# Designing a minibinder against a Hymenoptera ubiquitin-like protease family profile domain-containing protein

Target sequence: MSKSQNKENDLILSYHDCILRRDDVNLLNGPYWLNDAVIGFYFEYLGQKYIEASSKLLFISPELTQLLKLTDPHEYPIFLDPIEAKKKEFIFFPVNDCNSRNTAGGSHWSLMVFSKTERTCFYFDSSYGLNTSVARDFSKGVMSYLLDKGTGQFVEVNCPQQENGYDCGLFVLCYADIITEFVLKTSNVEGCDCDNVNSLVFEKRKSLKTLIERLKESEH

Starting binder: MTLAELEAELRELLVQLEEGDPNSGAIIQIVREVLRYFDDDDDDDDDDDAIFFVTALIRFLRWYLRRR

The two are predicted to dock like this:
């Protein structure tokens, strides 16, 4: 006699190398933090959406970003040379706080965008100051690898702030949307206007679910 | 996951790397170096930092193996 196993964490979408399961997609149905699976999926989607600009744009997965944060920069070539990071003009890093030593353990997402021409890491955090020291330290390692000579700058961008405790991942996705279109038009991150990001975030959970359904139903 | 479970997962991923990809040589060396950290001689109280690093490495390796 066998028990029915009907509450499994079913596969919802396989998109290139990203997997979304029921538990991942369920984060979109309520006031929950996004996880690395959802953010990684969206960054893969952005890479595919803008594939014709892939010589200029690179979207780094949350997993690789976290690994780089924990790795001495002299080892970055092992992970970043295969994806030709030094040749890209704009590189997007979804930054998570690593808080294993504290009981809170909360996961805060922010966005760092490297601009080669501007020699700058621009930092977008919807809870201003929360991840700044982590991001600043990370930016030093990243720019020591990406820049041939001289030093880069770290700029904490004055951007719209989240009004609840759980939307930081959605802000990262919406910042990435806005900044990608802006850099393709202007070749700069400086001057990017994110004033409407809160209205985009309000709709993002719904638009993400629609996107996932559309991709699930796609045929080739 | 416990550190022992993370070690077991990392060893399984190493086998997959070694079987499938001649371009993974540098990554394979890093994984082998990390697995040496699990040497029984190491009476180390840095478990939280090790858990974070190995977890990040495992997530990266799963992503890497899927993309190649």
């Amino acid at each position: 006699m066998s028990k029915s196993q009907n509450k499994e964490n079913d596969l919802i979408l396989s998109y290139h190398d990203c997997i979304l399961r029921r538990d991942d997609v369920n984060l979109l149905n309520g006031p929950y933090w996004l996880n690395d699976a959802v953010i990684g999926f969206y960054f893969e989607y952005l890479g595919q959406k803008y594939i014709e600009a892939s010589s200029k744009l690179l979207f780094i997965s949350p997993e690789l970003t976290q690994l780089l944060k924990l790795t001495d920069p002299h080892e970055y070539p092992i992970f970043l040379d295969p994806i030709e990071a030094k040749k890209k003009e704009f590189i997007f890093f979804p930054v998570n706080d690593c808080n294993s030593r504290n009981t809170a353990g909360g996961s805060h997402w922010s966005l760092m965008v490297f601009s080669k021409t501007e020699r700058t890491c621009f930092y977008f955090d919807s809870s201003y100051g929360l991840n700044t020291s982590v991001a600043r330290d990370f930016s030093k390692g990243v720019m020591s690898y990406l820049l041939d000579k001289g030093t880069g700058q770290f700029v904490e961008v004055n951007c719209p702030q989240q009004e609840n405790g759980y939307d930081c991942g959605l802000f990262v996705l919406c910042y990435a949307d806005i900044i990608t279109e802006f850099v393709l038009k202007t070749s700069n991150v400086e001057g990017c206007d994110c004033d409407n990001v809160n209205s985009l975030v309000f709709e993002k959970r719904k638009s993400l679910k629609t996107l996932i359904e559309r991709l699930k139903e796609s045929e080739h | 996951m416990t550190l022992a479970e993370l070690e077991a997962e990392l060893r399984e991923l190493l086998v997959q790397l070694e079987e499938g990809d001649p371009n993974s040589g540098a990554i394979i060396q890093i994984v082998r170096e990390v697995l040496r950290y699990f040497d029984d001689d190491d009476d180390d109280d840095d478990d939280d930092d090790a858990i974070f690093f190995v977890t990040a490495l495992i997530r990266f390796l799963r992503w890497y193996l899927r993309r190649r």

All structures and binding outcomes here were predicted computationally, and none was measured.

## Round 1: F60L and R66K

In the starting binder, the first reference, F60 rested against target L64, L67 and F79, and R66 against target D17 and I19. Under F60L and R66K, the predicted interface became weaker. The variant had no reliable pose. Losing an aromatic ring from a hydrophobic patch could have been responsible, but the changes were not separated.

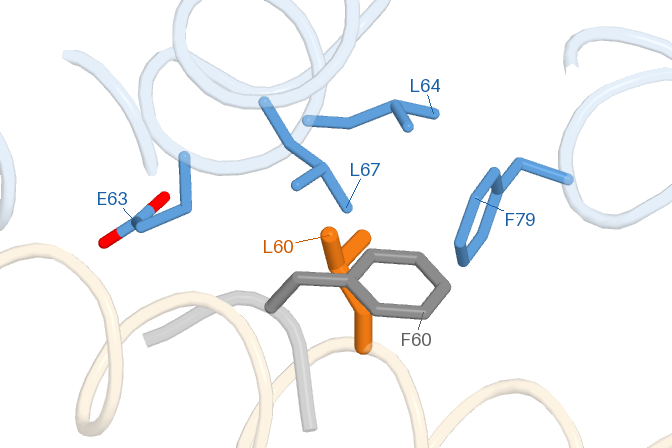
F60L near target L64, L67 and F79, with the old side chain gray, the new one orange and target residues blue. The close-ups each come from a single predicted structure, whose polar contacts are dashed; the text goes by what most predictions agree on, which may be fewer bonds.

## Round 2: I27P and A56I

Binder I27, in helix 2, grazed target I78 and F79, while A56, in helix 3, lightly touched target E63, Q66, L67 and L70. Here the pair lowered predicted binding, and no convincing complex emerged. Proline may have disrupted its helix, or isoleucine may have crowded the interface.

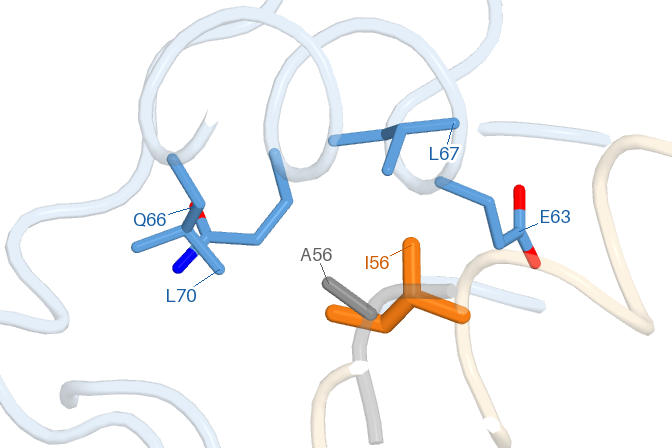
A56I beside target E63, Q66, L67 and L70.

## Round 3: W63R

Binder W63, in helix 3, lay against target S61. What W63R produced was much tighter predicted binding, and this variant became the reference. The arginine formed salt bridges with target D17, E44 and E63. A long, positive side chain probably suited this acidic cluster far better than a neutral indole.

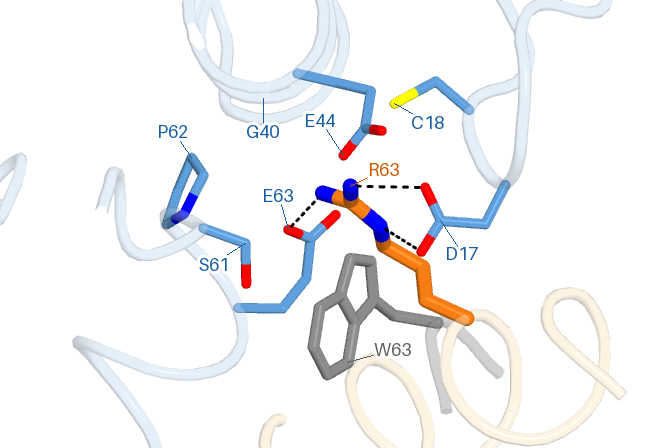
W63R among target D17, E44, S61 and E63.

## Round 4: F60M

Binder F60 still sat on target L64, L67 and F79. The F60M change sharply decreased predicted affinity and left no dependable pose. Methionine is hydrophobic too, so the patch seemed to need the broad, rigid face of a ring.

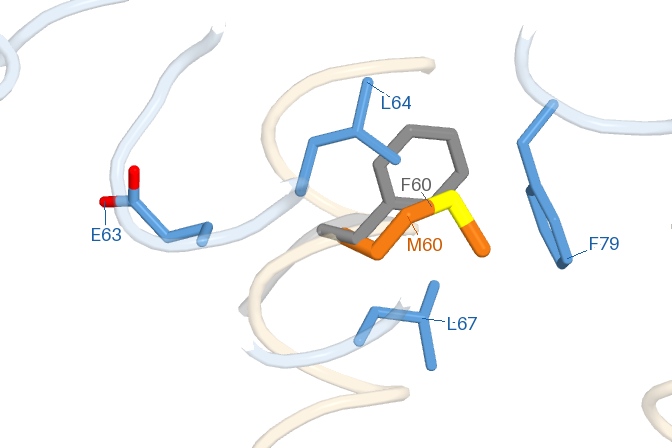
F60M overlaid on the earlier pose, near target L64, L67 and F79.

## Round 5: F52N and R63F

Binder F52, in helix 3, touched target N99 and S100, and R63 paired with the acidic cluster. When the binder took on F52N and R63F, the result was a large predicted loss of binding, with no credible pose. Phenylalanine could not form arginine's salt bridges, though lost packing at position 52 may also have mattered.

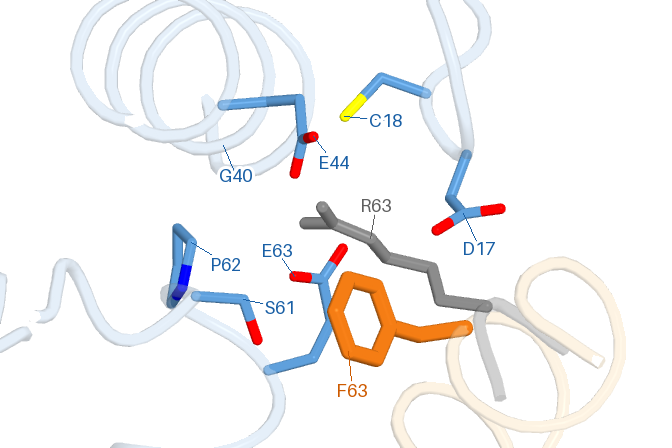
R63F near target D17, E44 and E63.

## Round 6: D48H and R63Y

Binder D48, in helix 3, had no lasting target contact, whereas R63 engaged target D17, E44 and E63. Under D48H and R63Y, the modelled interface became far weaker, and the binder could not be placed reliably. Losing the positive charge at 63 was the likelier cause, although D48H was never tested alone.

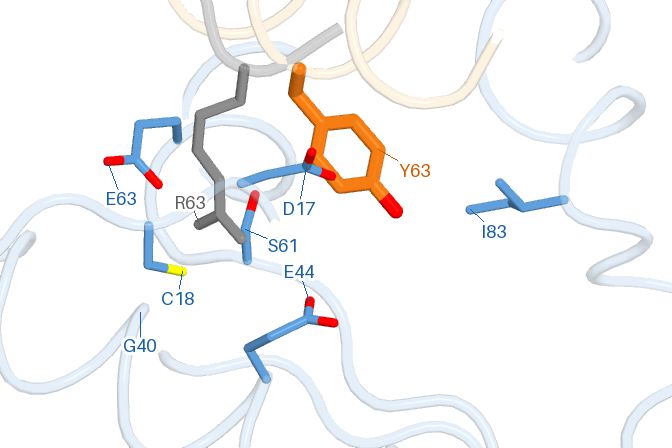
R63Y near target D17, E44 and E63.

## Round 7: F52Y and F60D

Binder F52 lay on target N99 and S100, and F60 on the hydrophobic patch. Together, F52Y and F60D greatly lowered predicted binding, leaving no trustworthy pose. Burying a carboxylate against leucines is costly, which made F60D the main suspect without clearing F52Y.

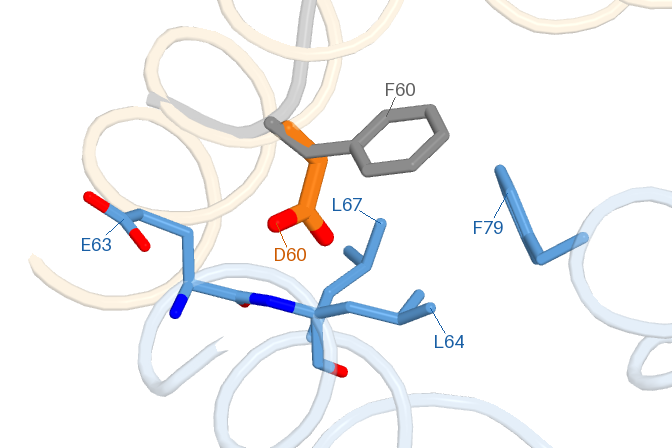
F60D overlaid on the earlier pose, near target L64, L67 and F79.

## Round 8: D41N and A56T

Binder D41 sat in a loop without steady target contact, and A56 touched target Q66 and L67. What D41N and A56T produced was essentially unaltered predicted binding, so neither was kept. N41 stayed uninvolved, while T56 and binder F52 both picked up target L70. There was apparently room for threonine, but little reward.

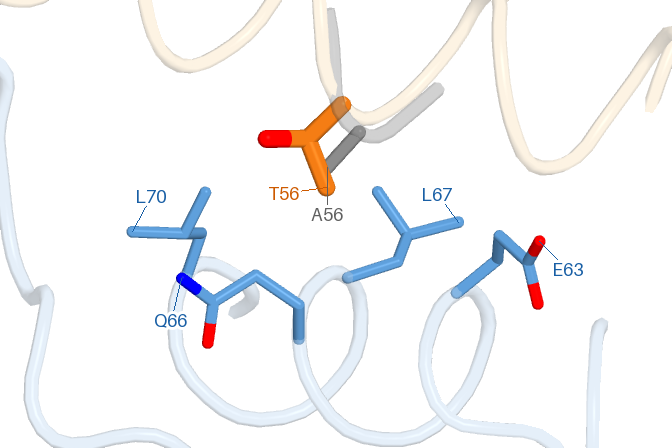
A56T beside target Q66, L67 and L70.

## Round 9: R63Q

Binder R63 formed salt bridges with target D17, E44 and E63. The R63Q change decreased predicted affinity. Glutamine hydrogen-bonded to target S61 and E63, but the salt bridges were gone. As the only change, it suggested that polarity was no full substitute for positive charge.

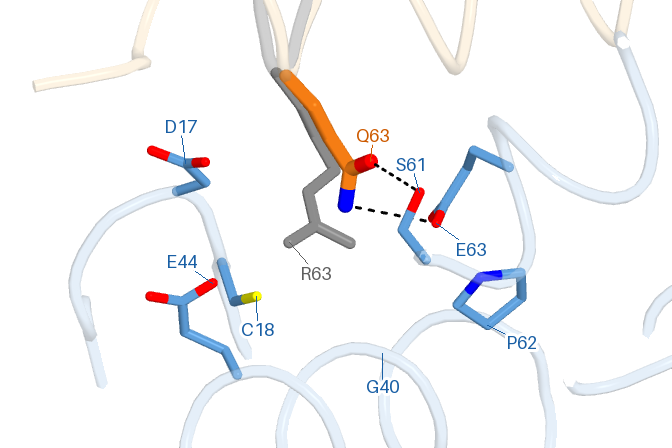
R63Q among target D17, E44, S61 and E63.

## Round 10: A26I and F52Q

Binder A26, in helix 2, contacted target I78, and F52 contacted target N99 and S100. With A26I and F52Q, the result was a heavy loss of predicted binding and no reliable pose. Isoleucine may have been too bulky, or glutamine a poor replacement for the ring.

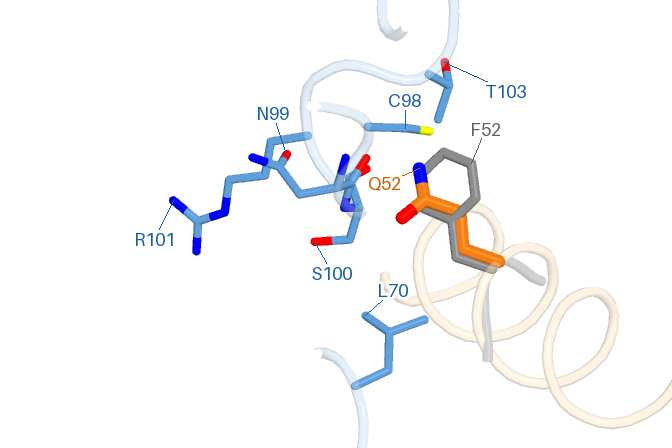
F52Q overlaid on the earlier pose, near target L70, C98, N99 and S100.

## Round 11: I30F and F60Y

Binder I30, in helix 2, leaned on target I78 and F79, and F60 on target L64, L67 and F79. Under I30F and F60Y, the predicted interface became much stronger, and both were carried into the new reference. F30 kept the old contacts and reached target E75, Y60 retained the patch, and binder R63 now touched target G40. The two rings may have covered the surface around target F79 more fully, but neither change could be credited alone.

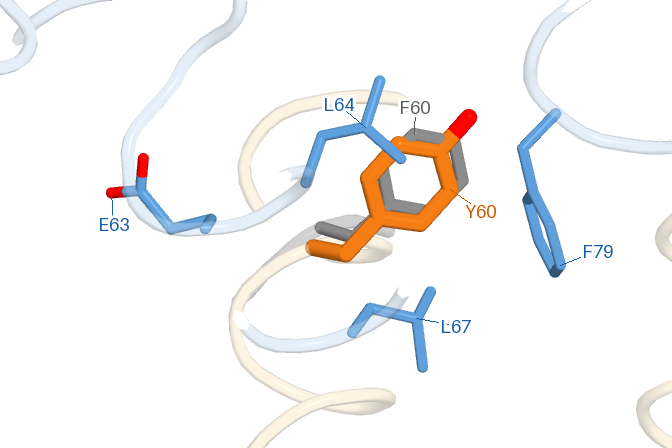
F60Y against target L64, L67 and F79.

## Round 12: T55E

Binder T55, in helix 3, made no consistent target contact. Here T55E kept predicted binding about steady and was not retained. E55 formed a salt bridge with target R101, while binder E33 came close to the like-charged target E75. The two may have offset each other, or the bridge may have been worth little.

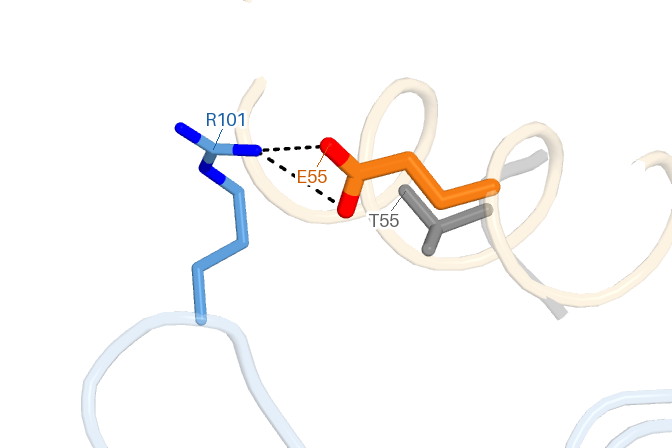
T55E near target R101.

## Round 13: A56V

Binder A56 rested on target Q66 and L67. What A56V produced was roughly unchanged predicted binding, and alanine stayed. Valine added target L70, as threonine had, but binder R63 lost its contacts with target G40 and E44. Extra packing here possibly came at the price of a shifted fit nearby.

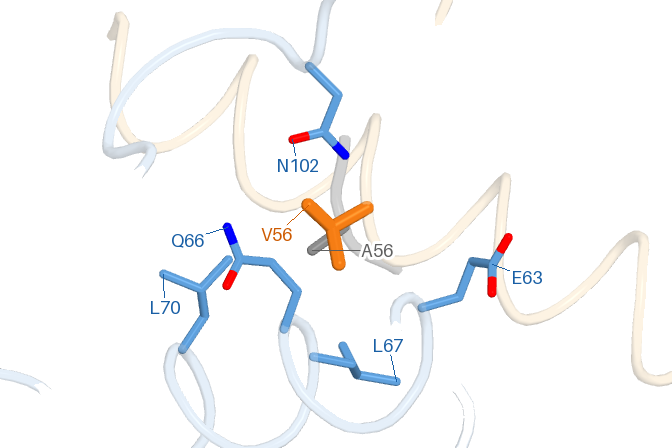
A56V beside target Q66, L67 and L70.

## Round 14: D43G

Binder D43 was a loop residue with no persistent target contact. The D43G change did not appreciably alter predicted affinity, and the reference stood. Glycine made no steady contact either. Binder R59 and R63 settled against target E63, and R63 left target G40, apparently minor adjustments.

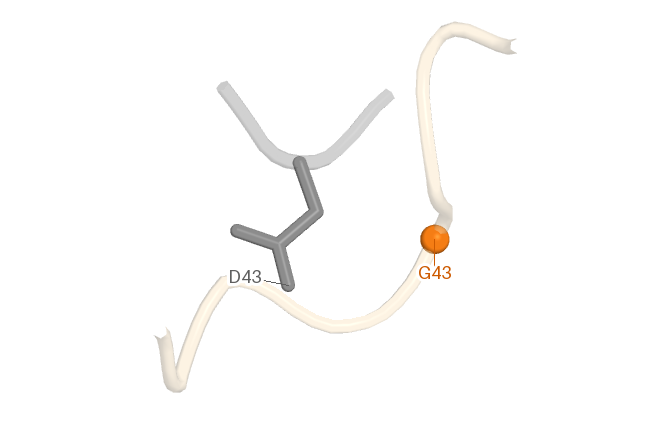
D43G with the old binder overlaid on the new pose and no target residue close enough to draw.

## Round 15: Y60K

Binder Y60 covered target L64, L67 and F79. When the binder took on Y60K, the result was a severe predicted loss of binding, with no convincing pose. Lysine removed the ring and brought charge to a hydrophobic patch, both probably unfavorable.

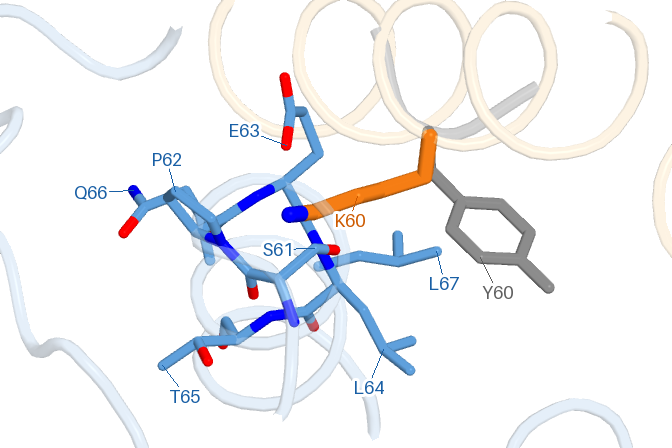
Y60K overlaid on the earlier pose, near target E63, L64 and L67.

## Round 16: I27L and T55E

Binder I27 only brushed target I78 and F79, and T55 had no steady partner. Under I27L and T55E, the predicted interface became neither clearly stronger nor weaker, and neither was kept. L27 sat more fully against I78 and F79, and E55 again paired with target R101. Binder R59 lost its salt bridge to target D36 and R63 lost contact with target G40, so gains and losses may have cancelled.

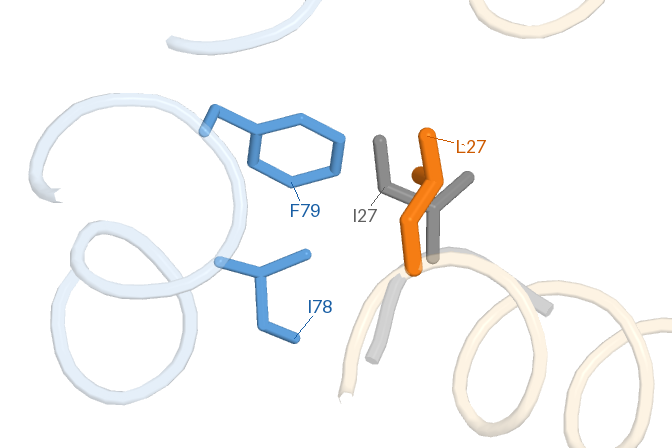
I27L beside target I78 and F79.

## The best design

The round 11 design, carrying I30F, F60Y and W63R, was the best overall, with a confidently modelled interface and far stronger predicted binding than the start.

Final binder: MTLAELEAELRELLVQLEEGDPNSGAIIQFVREVLRYFDDDDDDDDDDDAIFFVTALIRYLRRYLRRR

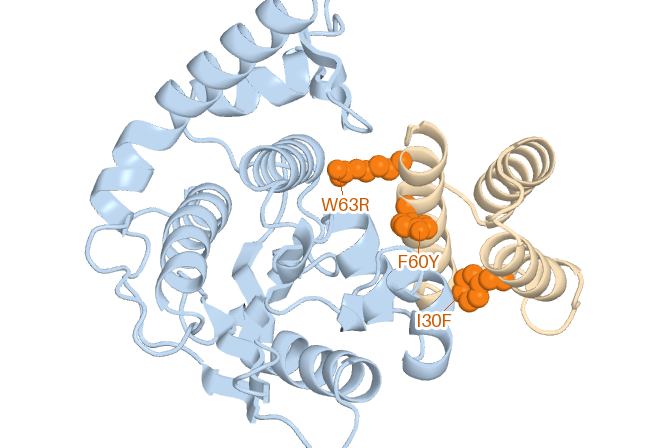
The final complex, with the target pale blue, the binder pale orange and the side chains that differ from the start as orange spheres.

## What this target wants

The predictions favored an aromatic ring at binder position 60, against target L64, L67 and F79, and arginine at 63, facing target D17, E44 and E63. The best combination paired Y60 with F30, which lay on target E75, I78 and F79.

Around these, binder F53 and L57 covered target L67, and F52 met target L70, C98 and N99. Every replacement of F52 fared badly, though always alongside another change. Binder R59 paired with target D36, and R66 and R67 engaged target D17. Position 56 accepted alanine, threonine or valine about equally, and neither the loop changes nor a salt bridge from position 55 brought a net predicted gain.

The predictions argued against flexible, aliphatic or charged side chains at 60 and neutral ones at 63. Proline at 27 and isoleucine at 26 or 56 also deserve caution, although each was seen only in a pair.